# Mutating an antibody Fv against a Chitinophaga DUF2750 protein

The target is a DUF2750 domain-containing protein from Chitinophaga, possibly just one domain of it. The site is mostly helical and mixes acidic side chains with hydrophobic patches.

Target sequence: MISEKEINALINQDANIRFEYTVKRIADFELVWVIEKAEKFILLGDNFGNYIFPIWPFKEFAEIFCVGEYADCRVSSIPLDEFLEVDIPHFREQGFKMSLFPLSTGKGGVVDIEMFLGVLGEELDKY

Starting Fv: VH: QVQLQQPGAELVKPGASVKLSCKASGYTSTTNAMHWVKQRPGRGLEWIGRIIPGFGRAKYNEKFKSKATLTVDKPSSTAYMQLSSLTSEDSAVYYCARFEFSPTTSTNYWGQGTTLTVSS VL: QAVVTQESALTTSPGETVTLTCRSSTGARRFPYGFNWVQEKPDHLFTGLIGGASNRVPGVPARFSGSLIGDKAALTITGAQTEDEAIYFCALYYNSQWVFGGGTKLTVL

Structure prediction before any mutation:
Amino acid sequence: MISEKEINALINQDANIRFEYTVKRIADFELVWVIEKAEKFILLGDNFGNYIFPIWPFKEFAEIFCVGEYADCRVSSIPLDEFLEVDIPHFREQGFKMSLFPLSTGKGGVVDIEMFLGVLGEELDKY
Amino acid sequence: QVQLQQPGAELVKPGASVKLSCKASGYTSTTNAMHWVKQRPGRGLEWIGRIIPGFGRAKYNEKFKSKATLTVDKPSSTAYMQLSSLTSEDSAVYYCARFEFSPTTSTNYWGQGTTLTVSS
Amino acid sequence: QAVVTQESALTTSPGETVTLTCRSSTGARRFPYGFNWVQEKPDHLFTGLIGGASNRVPGVPARFSGSLIGDKAALTITGAQTEDEAIYFCALYYNSQWVFGGGTKLTVL
């Protein structure tokens, strides 16, 4: 469980800082937080027809996203190694992009799967 | 087409260690794991563990945590399993296997197995 | 802790249709297609047959098909042949691990 101070510090940061924070937390805790509705993962869309898979570094941040049209969503977690072995191949086949730590008030940064994997790999190698 | 090459046999003495190899050829993904499976007569198949080669991340069946160590050499596309403190209970056929997860192309591929004999 | 259960043995005849079943003590929550089928022939010859519950491995004869029937995975051999005499293992992916059934010995007489 993260403190209210940490929550407020991060939600007010720009997308690049939230991205870097998310990679570090995922590498450290080995969990990926996602949202579901009716037992299906929620995807975001953009104005170009792309599907975007959102993930969060911690449960509380995903819960903050669940307002408005997402108020009915449930937050859940996926072990990192399962996400890599099972979900990543699915996203590649479907052509999904990813967003790390999006906010409901606007779009977060959107990245290709291979960029996410590269940055995650670099973070995992630091230790 | 994915192919997994294993040596056919190893003969070792009790108390020694052995390092079994599994070389992959064909298309592979950095997030696709190499799995290891033990087979003894009448005992079915036992999952030992797996390693994700792009990240060097291993997970083990609790039964094998103190017995097996999984590694990978990325340049040669070769996975290794080291078995330590060998006893007669370690005599078995050991397979490497890959399981590909894609909703439209999910599949599994197996090596030919290495027969390990632990004998004095 | 997942347990995968299979028939211990089945007997069929050439030309008959036979169905092998595989039941998990736990559901495949996100991945109902986490069932795989593997054939073992003499001399430890392992051949993948089916991945993702229903996807035939390239090169596997068309008489082999996989499906989900209710709460079970099924392997159906339509028009069994004498060379199909083998042990068939079901495998379930659960919690980043593979759990194997005990295997079904299929005899073709």

HC and LC mark the antibody's heavy and light chains; residues without either label belong to the target. Numbering is sequential along each chain. All structures and outcomes here come from a structural model, so they are plausible predictions that no experiment has checked. Each variant is built on, and compared with, the current lead, initially the starting Fv.

## HC Thr31 to Asp; LC Arg29 to Leu, Tyr93 to Asn, Ser96 to Arg

HC Thr31 hydrogen-bonds to the Leu84 backbone and rests against Leu84 and Leu117. LC Arg29 pairs with Glu36, LC Tyr93 covers Glu82, Glu85 and Val86, and LC Ser96 grazes Glu82.

This variant is a poorer predicted binder and is dropped. It has no reliable pose, but a charge beside leucines and a lost aromatic ring are plausible costs.

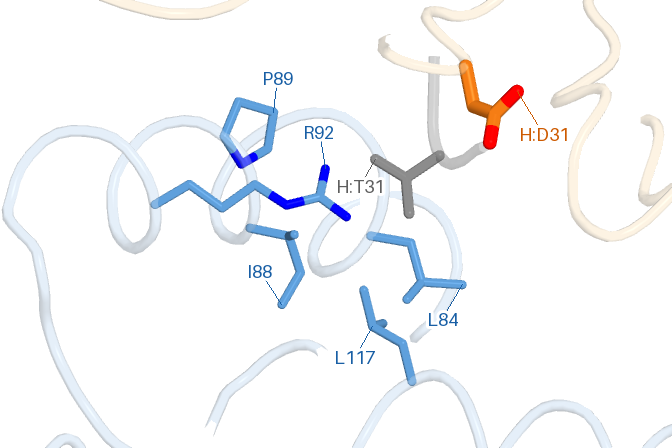
HC Thr31 to Asp, overlaid near Leu84, Arg92 and Leu117, with the old side chain gray, the new one orange and target residues blue. Only one of the repeated predictions is pictured each time, with dashes for its possible hydrogen bonds; the discussion ignores those that don't recur across predictions.

## HC Ser102 to Gly; LC Pro32 to Arg, Gly34 to Tyr, Asn95 to Ser

HC Ser102 hydrogen-bonds to Glu93, and LC Asn95 brushes Glu82. LC Pro32 and LC Gly34 make no lasting contact.

The result is a better predicted binder and becomes the current lead. LC Arg32 lies against Phe41 and forms salt bridges with Glu82 and Asp87, while LC Tyr34 hydrogen-bonds to His90. Engaging these idle CDR-L1 positions probably outweighs the lost serine bond.

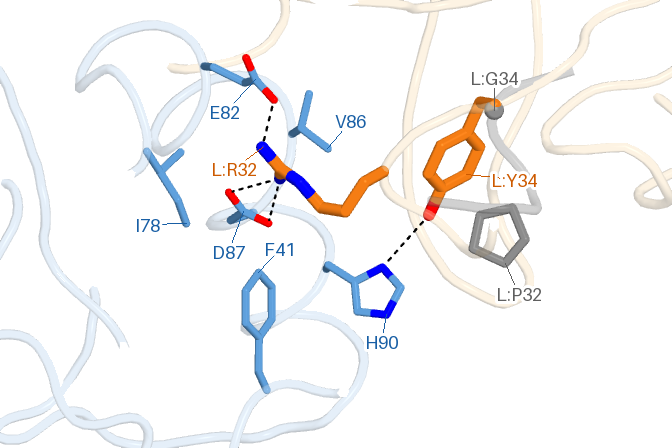
LC Pro32 to Arg and Gly34 to Tyr, with Phe41, Glu82, Asp87 and His90.

## HC Ala33 to Pro; LC Tyr93 to Trp

HC Ala33 sits against Glu85, and LC Tyr93 against Glu82 and Val86.

The pair makes a far poorer predicted binder, with no dependable pose, so the lead stays. Proline may distort CDR-H1, or the larger ring may crowd its neighbors.

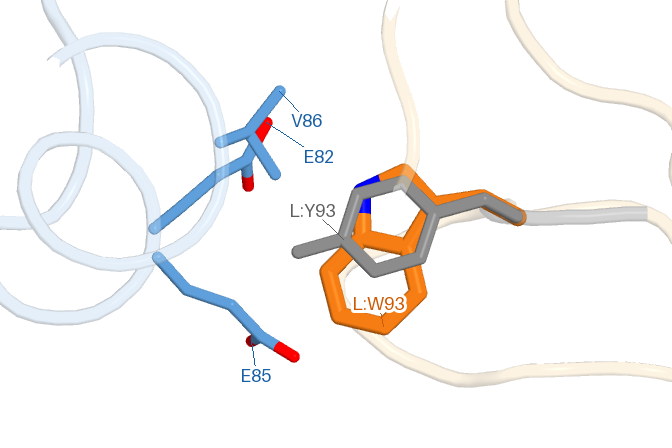
LC Tyr93 to Trp, overlaid near Glu82, Glu85 and Val86.

## HC Thr31 to Arg, Thr104 to Lys

In the current lead, HC Thr31 touches Leu84 and hydrogen-bonds to Arg92. HC Thr104 bonds to Glu93.

Here we get a much poorer predicted binder, which is discarded. The model cannot place it confidently. Although the site is acidic overall, HC Arg31 would sit near Arg92 and might be repelled.

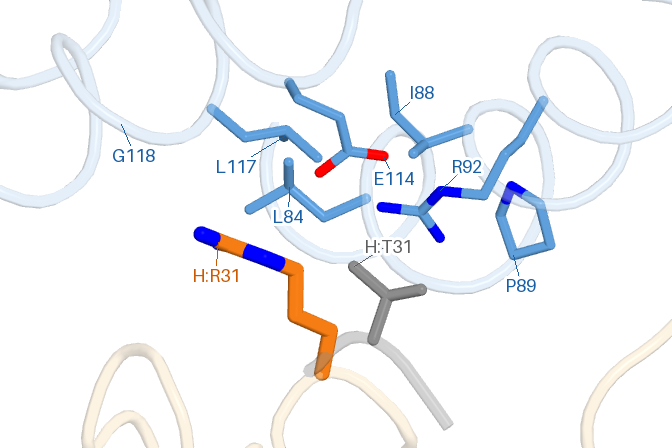
HC Thr31 to Arg, with Leu84, Ile88 and Arg92.

## HC Arg50 to Tyr, Thr104 to His

HC Arg50 forms a salt bridge with Glu85, and HC Thr104 hydrogen-bonds to Glu93.

This too is a far poorer predicted binder and is set aside. No trustworthy pose emerges, but tyrosine cannot replace arginine's charge, and histidine may fit badly where threonine did.

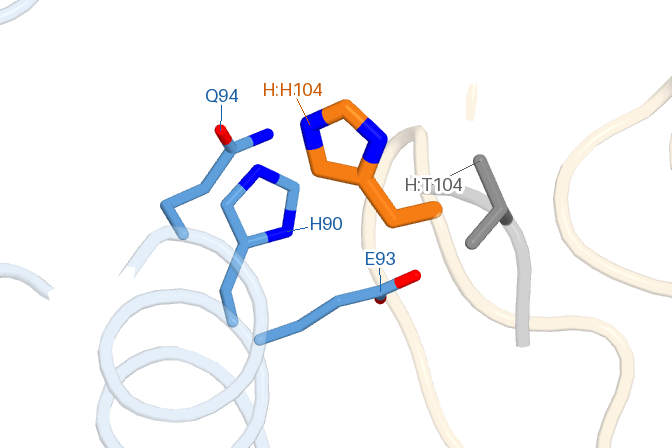
HC Thr104 to His, overlaid near His90, Glu93 and Gln94.

## LC Phe31 to Pro, Tyr93 to Trp

LC Phe31 leans on Phe41, while LC Tyr93 contacts Glu82 and Val86.

The variant is a far better predicted binder and takes over as the current lead. LC Trp93 rests on Val86, LC Pro31 has no steady contact, and HC Thr31 bonds to the Leu84 backbone again. The indole may cover the valine well, and proline may stiffen CDR-L1; neither can be credited alone. Since tryptophan is tolerated here, HC Pro33 looks the likelier problem in the earlier pairing.

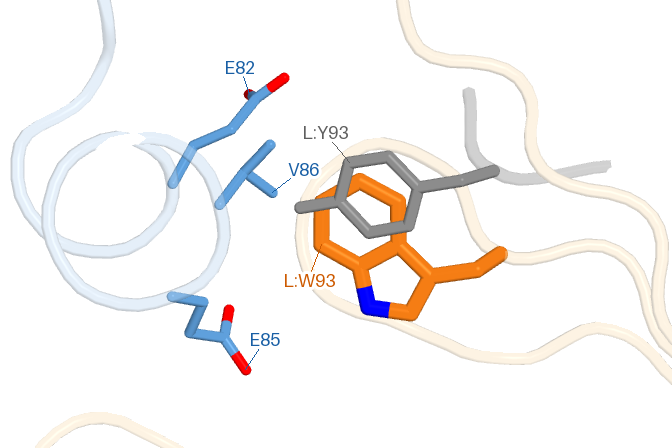
LC Tyr93 to Trp, with Glu82, Glu85 and Val86.

## HC Arg57 to His; LC Arg32 to Ile

HC Arg57 bridges Glu30 and Asp81. LC Arg32 pairs with Asp87 and touches Val86.

Replacing both gives a much poorer predicted binder, and the lead is unchanged. The pose is uncertain, but removing positive charge opposite carboxylates on both sides of the site is a likely cause.

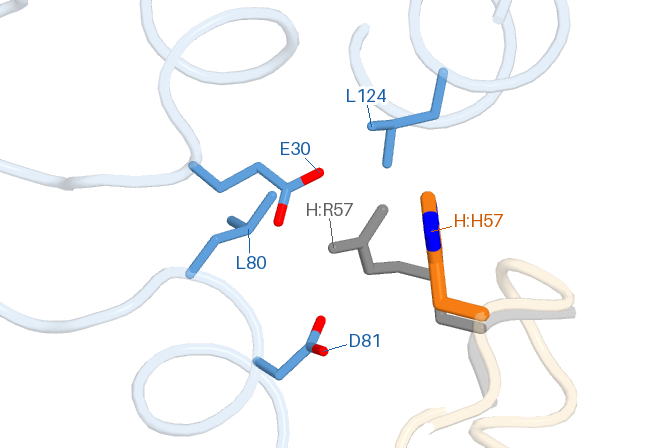
HC Arg57 to His, overlaid near Glu30 and Asp81.

## HC Arg50 to His, Arg57 to Asn

Both CDR-H2 arginines form salt bridges with Asp81, and HC Arg57 also reaches Glu30.

Without them the Fv is a far poorer predicted binder, lacks a credible pose and is not kept. The shorter, largely neutral replacements presumably leave Asp81 without a charged partner.

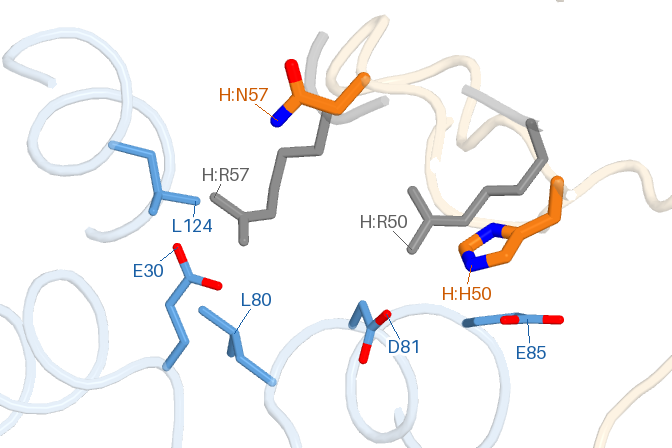
HC Arg57 to Asn and Arg50 to His, with Glu30, Asp81 and Glu85.

## HC Ser29 to Leu, Ile52 to Phe

HC Ser29 hydrogen-bonds to Arg92, and HC Ile52 nestles against Asp81 and Glu85.

A much poorer predicted binder results, and it is dropped. With no settled pose, the reasons are guesses: leucine has no hydroxyl for Arg92, and phenylalanine may be too bulky against the helix.

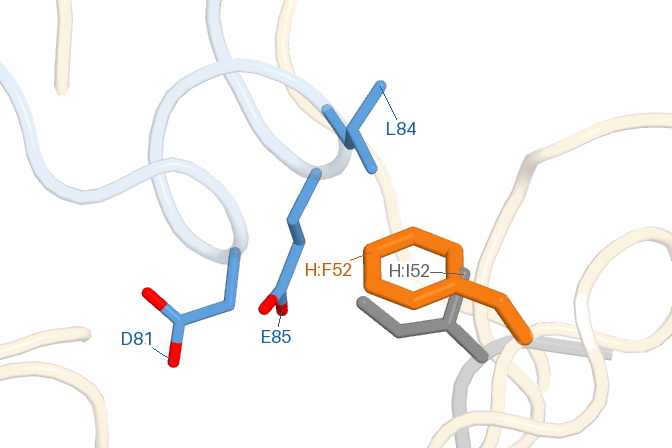
HC Ile52 to Phe, with Asp81, Leu84 and Glu85.

## HC Ile52 to Asn, Thr104 to Asp; LC Arg32 to Tyr, Ser96 to Arg

HC Ile52 contacts Asp81 and Glu85, and HC Thr104 only skims Glu93. LC Arg32 pairs with Asp87, and LC Ser96 hydrogen-bonds to Glu85.

The combination is a far poorer predicted binder that the model cannot position reliably, so the lead stands. It removes a positive charge near Asp87 and adds a negative one near Glu93, both probably unfavorable.

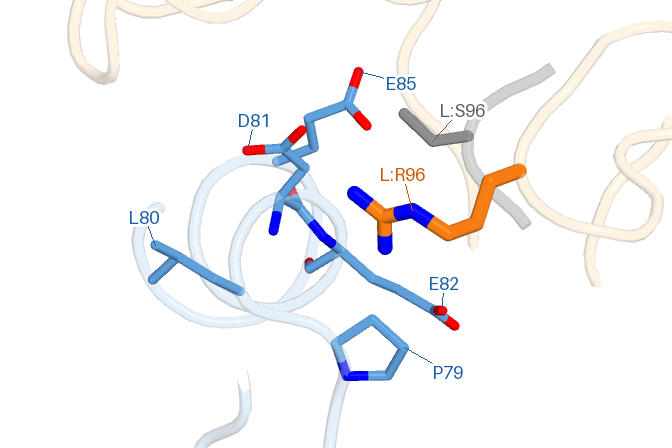
LC Ser96 to Arg, overlaid near Asp81, Glu82 and Glu85.

## HC Pro53 to Leu, Ala58 to Thr

Neither of these CDR-H2 residues touches the target consistently.

This one is a better predicted binder and becomes the current lead. The new side chains also stay off the target, yet HC Thr30 gains a hydrogen bond to Arg92, HC Thr104 gains one to Glu93, and HC Thr31 meets Leu117. The effect is presumably indirect, perhaps through loop shape.

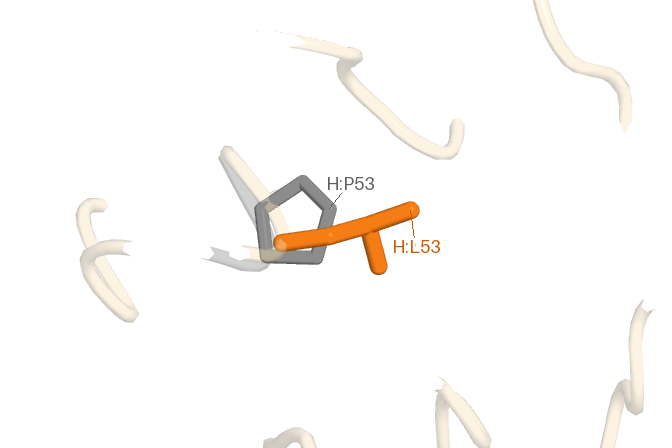
HC Pro53 to Leu, with no target residue close enough to draw.

## HC Ser29 to Pro, Ala33 to Ser, Phe101 to Arg; LC Arg32 to Phe

HC Ser29 bonds to Arg92, HC Ala33 touches Glu85, and HC Phe101 lies on Val86. LC Arg32 pairs with Asp87.

The variant is a far poorer predicted binder and is rejected. Glu85 gains a hydrogen bond from HC Ser33 and a salt bridge from HC Arg101. However, HC Ser29 and HC Thr30 no longer supply bonds to Arg92, and LC Phe32 leaves the target. Extra pairing with Glu85 apparently cannot offset these losses.

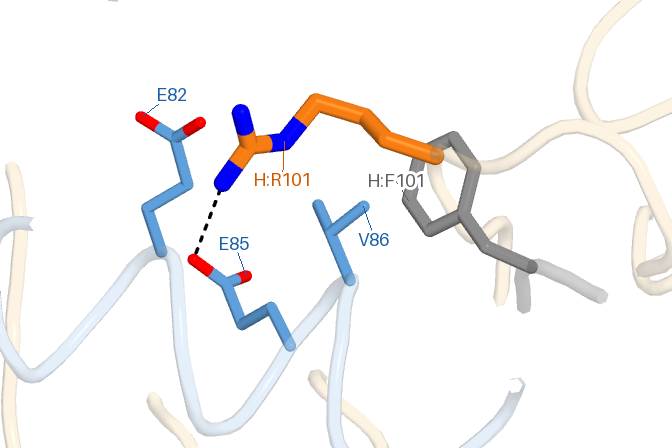
HC Phe101 to Arg, overlaid near Glu82, Glu85 and Val86.

## HC Ser29 to Thr, Thr31 to Asn; LC Arg32 to Lys, Tyr34 to Phe

HC Ser29 and HC Thr31 both bond to Arg92, and the latter also contacts Leu84, Ile88 and Leu117. LC Arg32 pairs with Asp87, and LC Tyr34 rests on Val86.

These conservative mutations yield a much poorer predicted binder, which is not carried forward. LC Lys32 and LC Phe34 keep the old contacts. But HC Thr29 and HC Thr30 fail to bond to Arg92, and HC Asn31 and HC Phe55 lose Leu117, suggesting that CDR-H1 needs a precise fit.

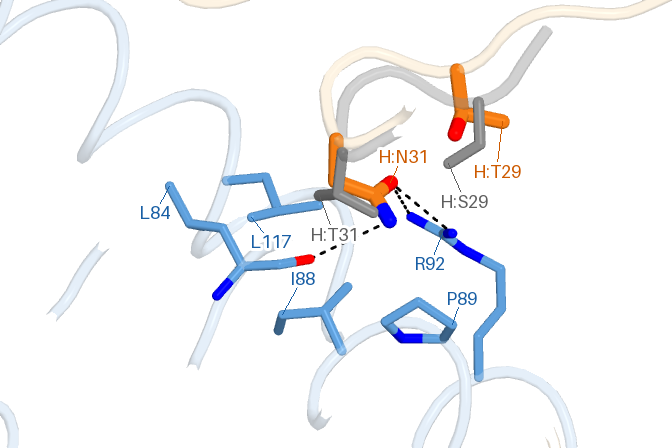
HC Thr31 to Asn and Ser29 to Thr, with Leu84, Ile88, Arg92 and Leu117.

## LC Arg32 to Lys, Ser95 to Tyr

LC Arg32 forms a salt bridge with Asp87, while LC Ser95 hardly reaches Glu82.

The outcome is a far poorer predicted binder, leaving the lead in place. Neither new residue holds a contact, and HC Thr30 loses Arg92. Lysine reached Asp87 in the previous variant, so it may simply be a less dependable partner than arginine.

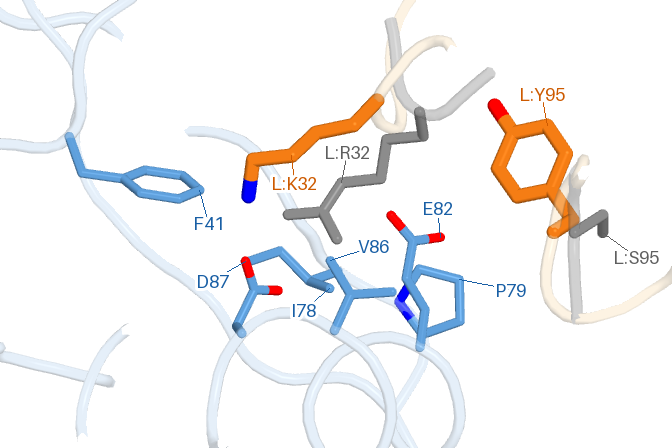
LC Arg32 to Lys and Ser95 to Tyr, with Phe41, Glu82 and Asp87.

## HC Ile52 to Leu; LC Arg32 to Pro, Trp93 to Phe, Ser95 to Asn

HC Ile52 contacts Asp81 and Glu85, and LC Arg32 pairs with Asp87. LC Trp93 covers Glu82 and Val86, and LC Ser95 grazes Glu82.

This is a poorer predicted binder and is dropped. HC Leu52 and LC Phe93 preserve the packing, and LC Pro32 touches His90. Lost bonds to Asp87, Arg92 and the Leu84 backbone probably contribute, though the contacts do not explain why the decline is milder than with LC Lys32.

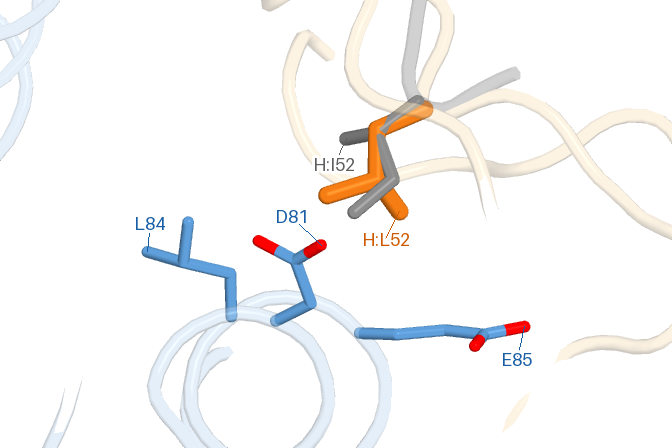
HC Ile52 to Leu, with Asp81, Leu84 and Glu85.

## HC Ser29 to Asn, Ile52 to Leu, Phe101 to Asn, Thr105 to Ser

HC Ser29 bonds to Arg92, HC Ile52 contacts Asp81 and Glu85, HC Phe101 covers Val86, and HC Thr105 skims Glu93.

Together these make a far poorer predicted binder, which is not kept. HC Asn29 retains the Arg92 bond, but HC Asn101 scarcely reaches Val86. HC Leu52 shifts to Leu84, and both CDR-H2 arginines stop packing against Asp81. Looser packing along the helix is the likely cost.

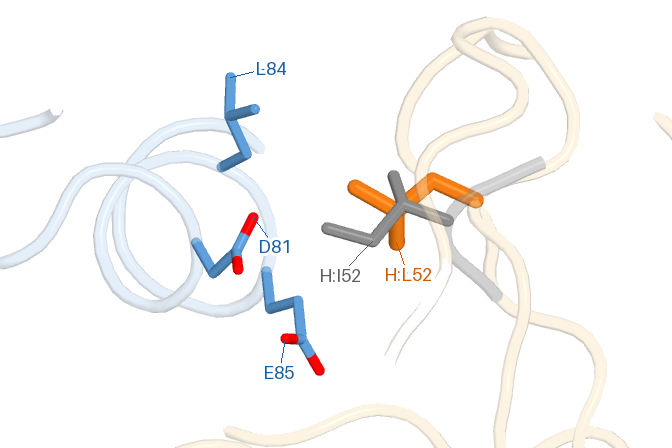
HC Ile52 to Leu, with Asp81, Leu84 and Glu85.

## What the predictions favor

The best design is the lead that gained HC Leu53 and Thr58. It also carries HC Gly102 and LC Pro31, Arg32, Tyr34, Trp93 and Ser95. It is a far better predicted binder than the starting Fv, with a confidently modelled interface.

Final Fv: VH: QVQLQQPGAELVKPGASVKLSCKASGYTSTTNAMHWVKQRPGRGLEWIGRIILGFGRTKYNEKFKSKATLTVDKPSSTAYMQLSSLTSEDSAVYYCARFEFGPTTSTNYWGQGTTLTVSS VL: QAVVTQESALTTSPGETVTLTCRSSTGARRPRYYFNWVQEKPDHLFTGLIGGASNRVPGVPARFSGSLIGDKAALTITGAQTEDEAIYFCALWYSSQWVFGGGTKLTVL

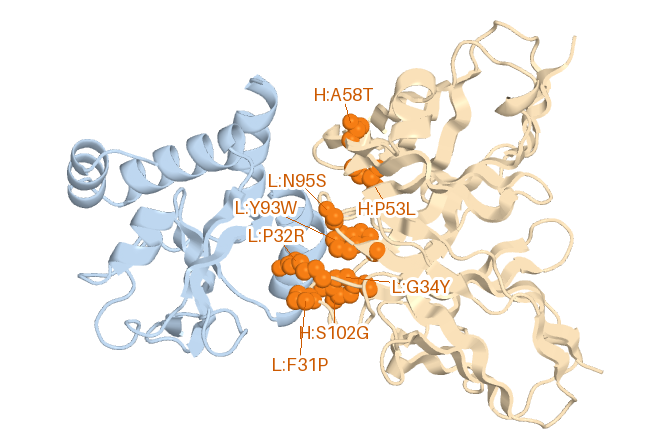
The final complex, with the target pale blue, the binder pale orange and side chains that differ from the start as orange spheres.

Because mutations came in groups, individual preferences are inferences. The predictions favor arginines facing the acids: HC Arg50 at Asp81 and Glu85, HC Arg57 at Glu30 and Asp81, and LC Arg32 at Asp87. They favor aromatic cover for Val86 from HC Phe101, LC Tyr34 and LC Trp93, with HC Phe55 on the Leu84, Leu117 and Leu124 patch and HC Ile52 snug against the helix.

Small hydroxyl side chains suit the polar contacts: HC Ser29, Thr30 and Thr31 at Arg92, HC Thr104 at Glu93, and LC Ser96 at Glu85. The models argue against charge at HC 31, proline at HC 33, bulky or charged residues at HC 104, and replacing those arginines, even with lysine at LC 32.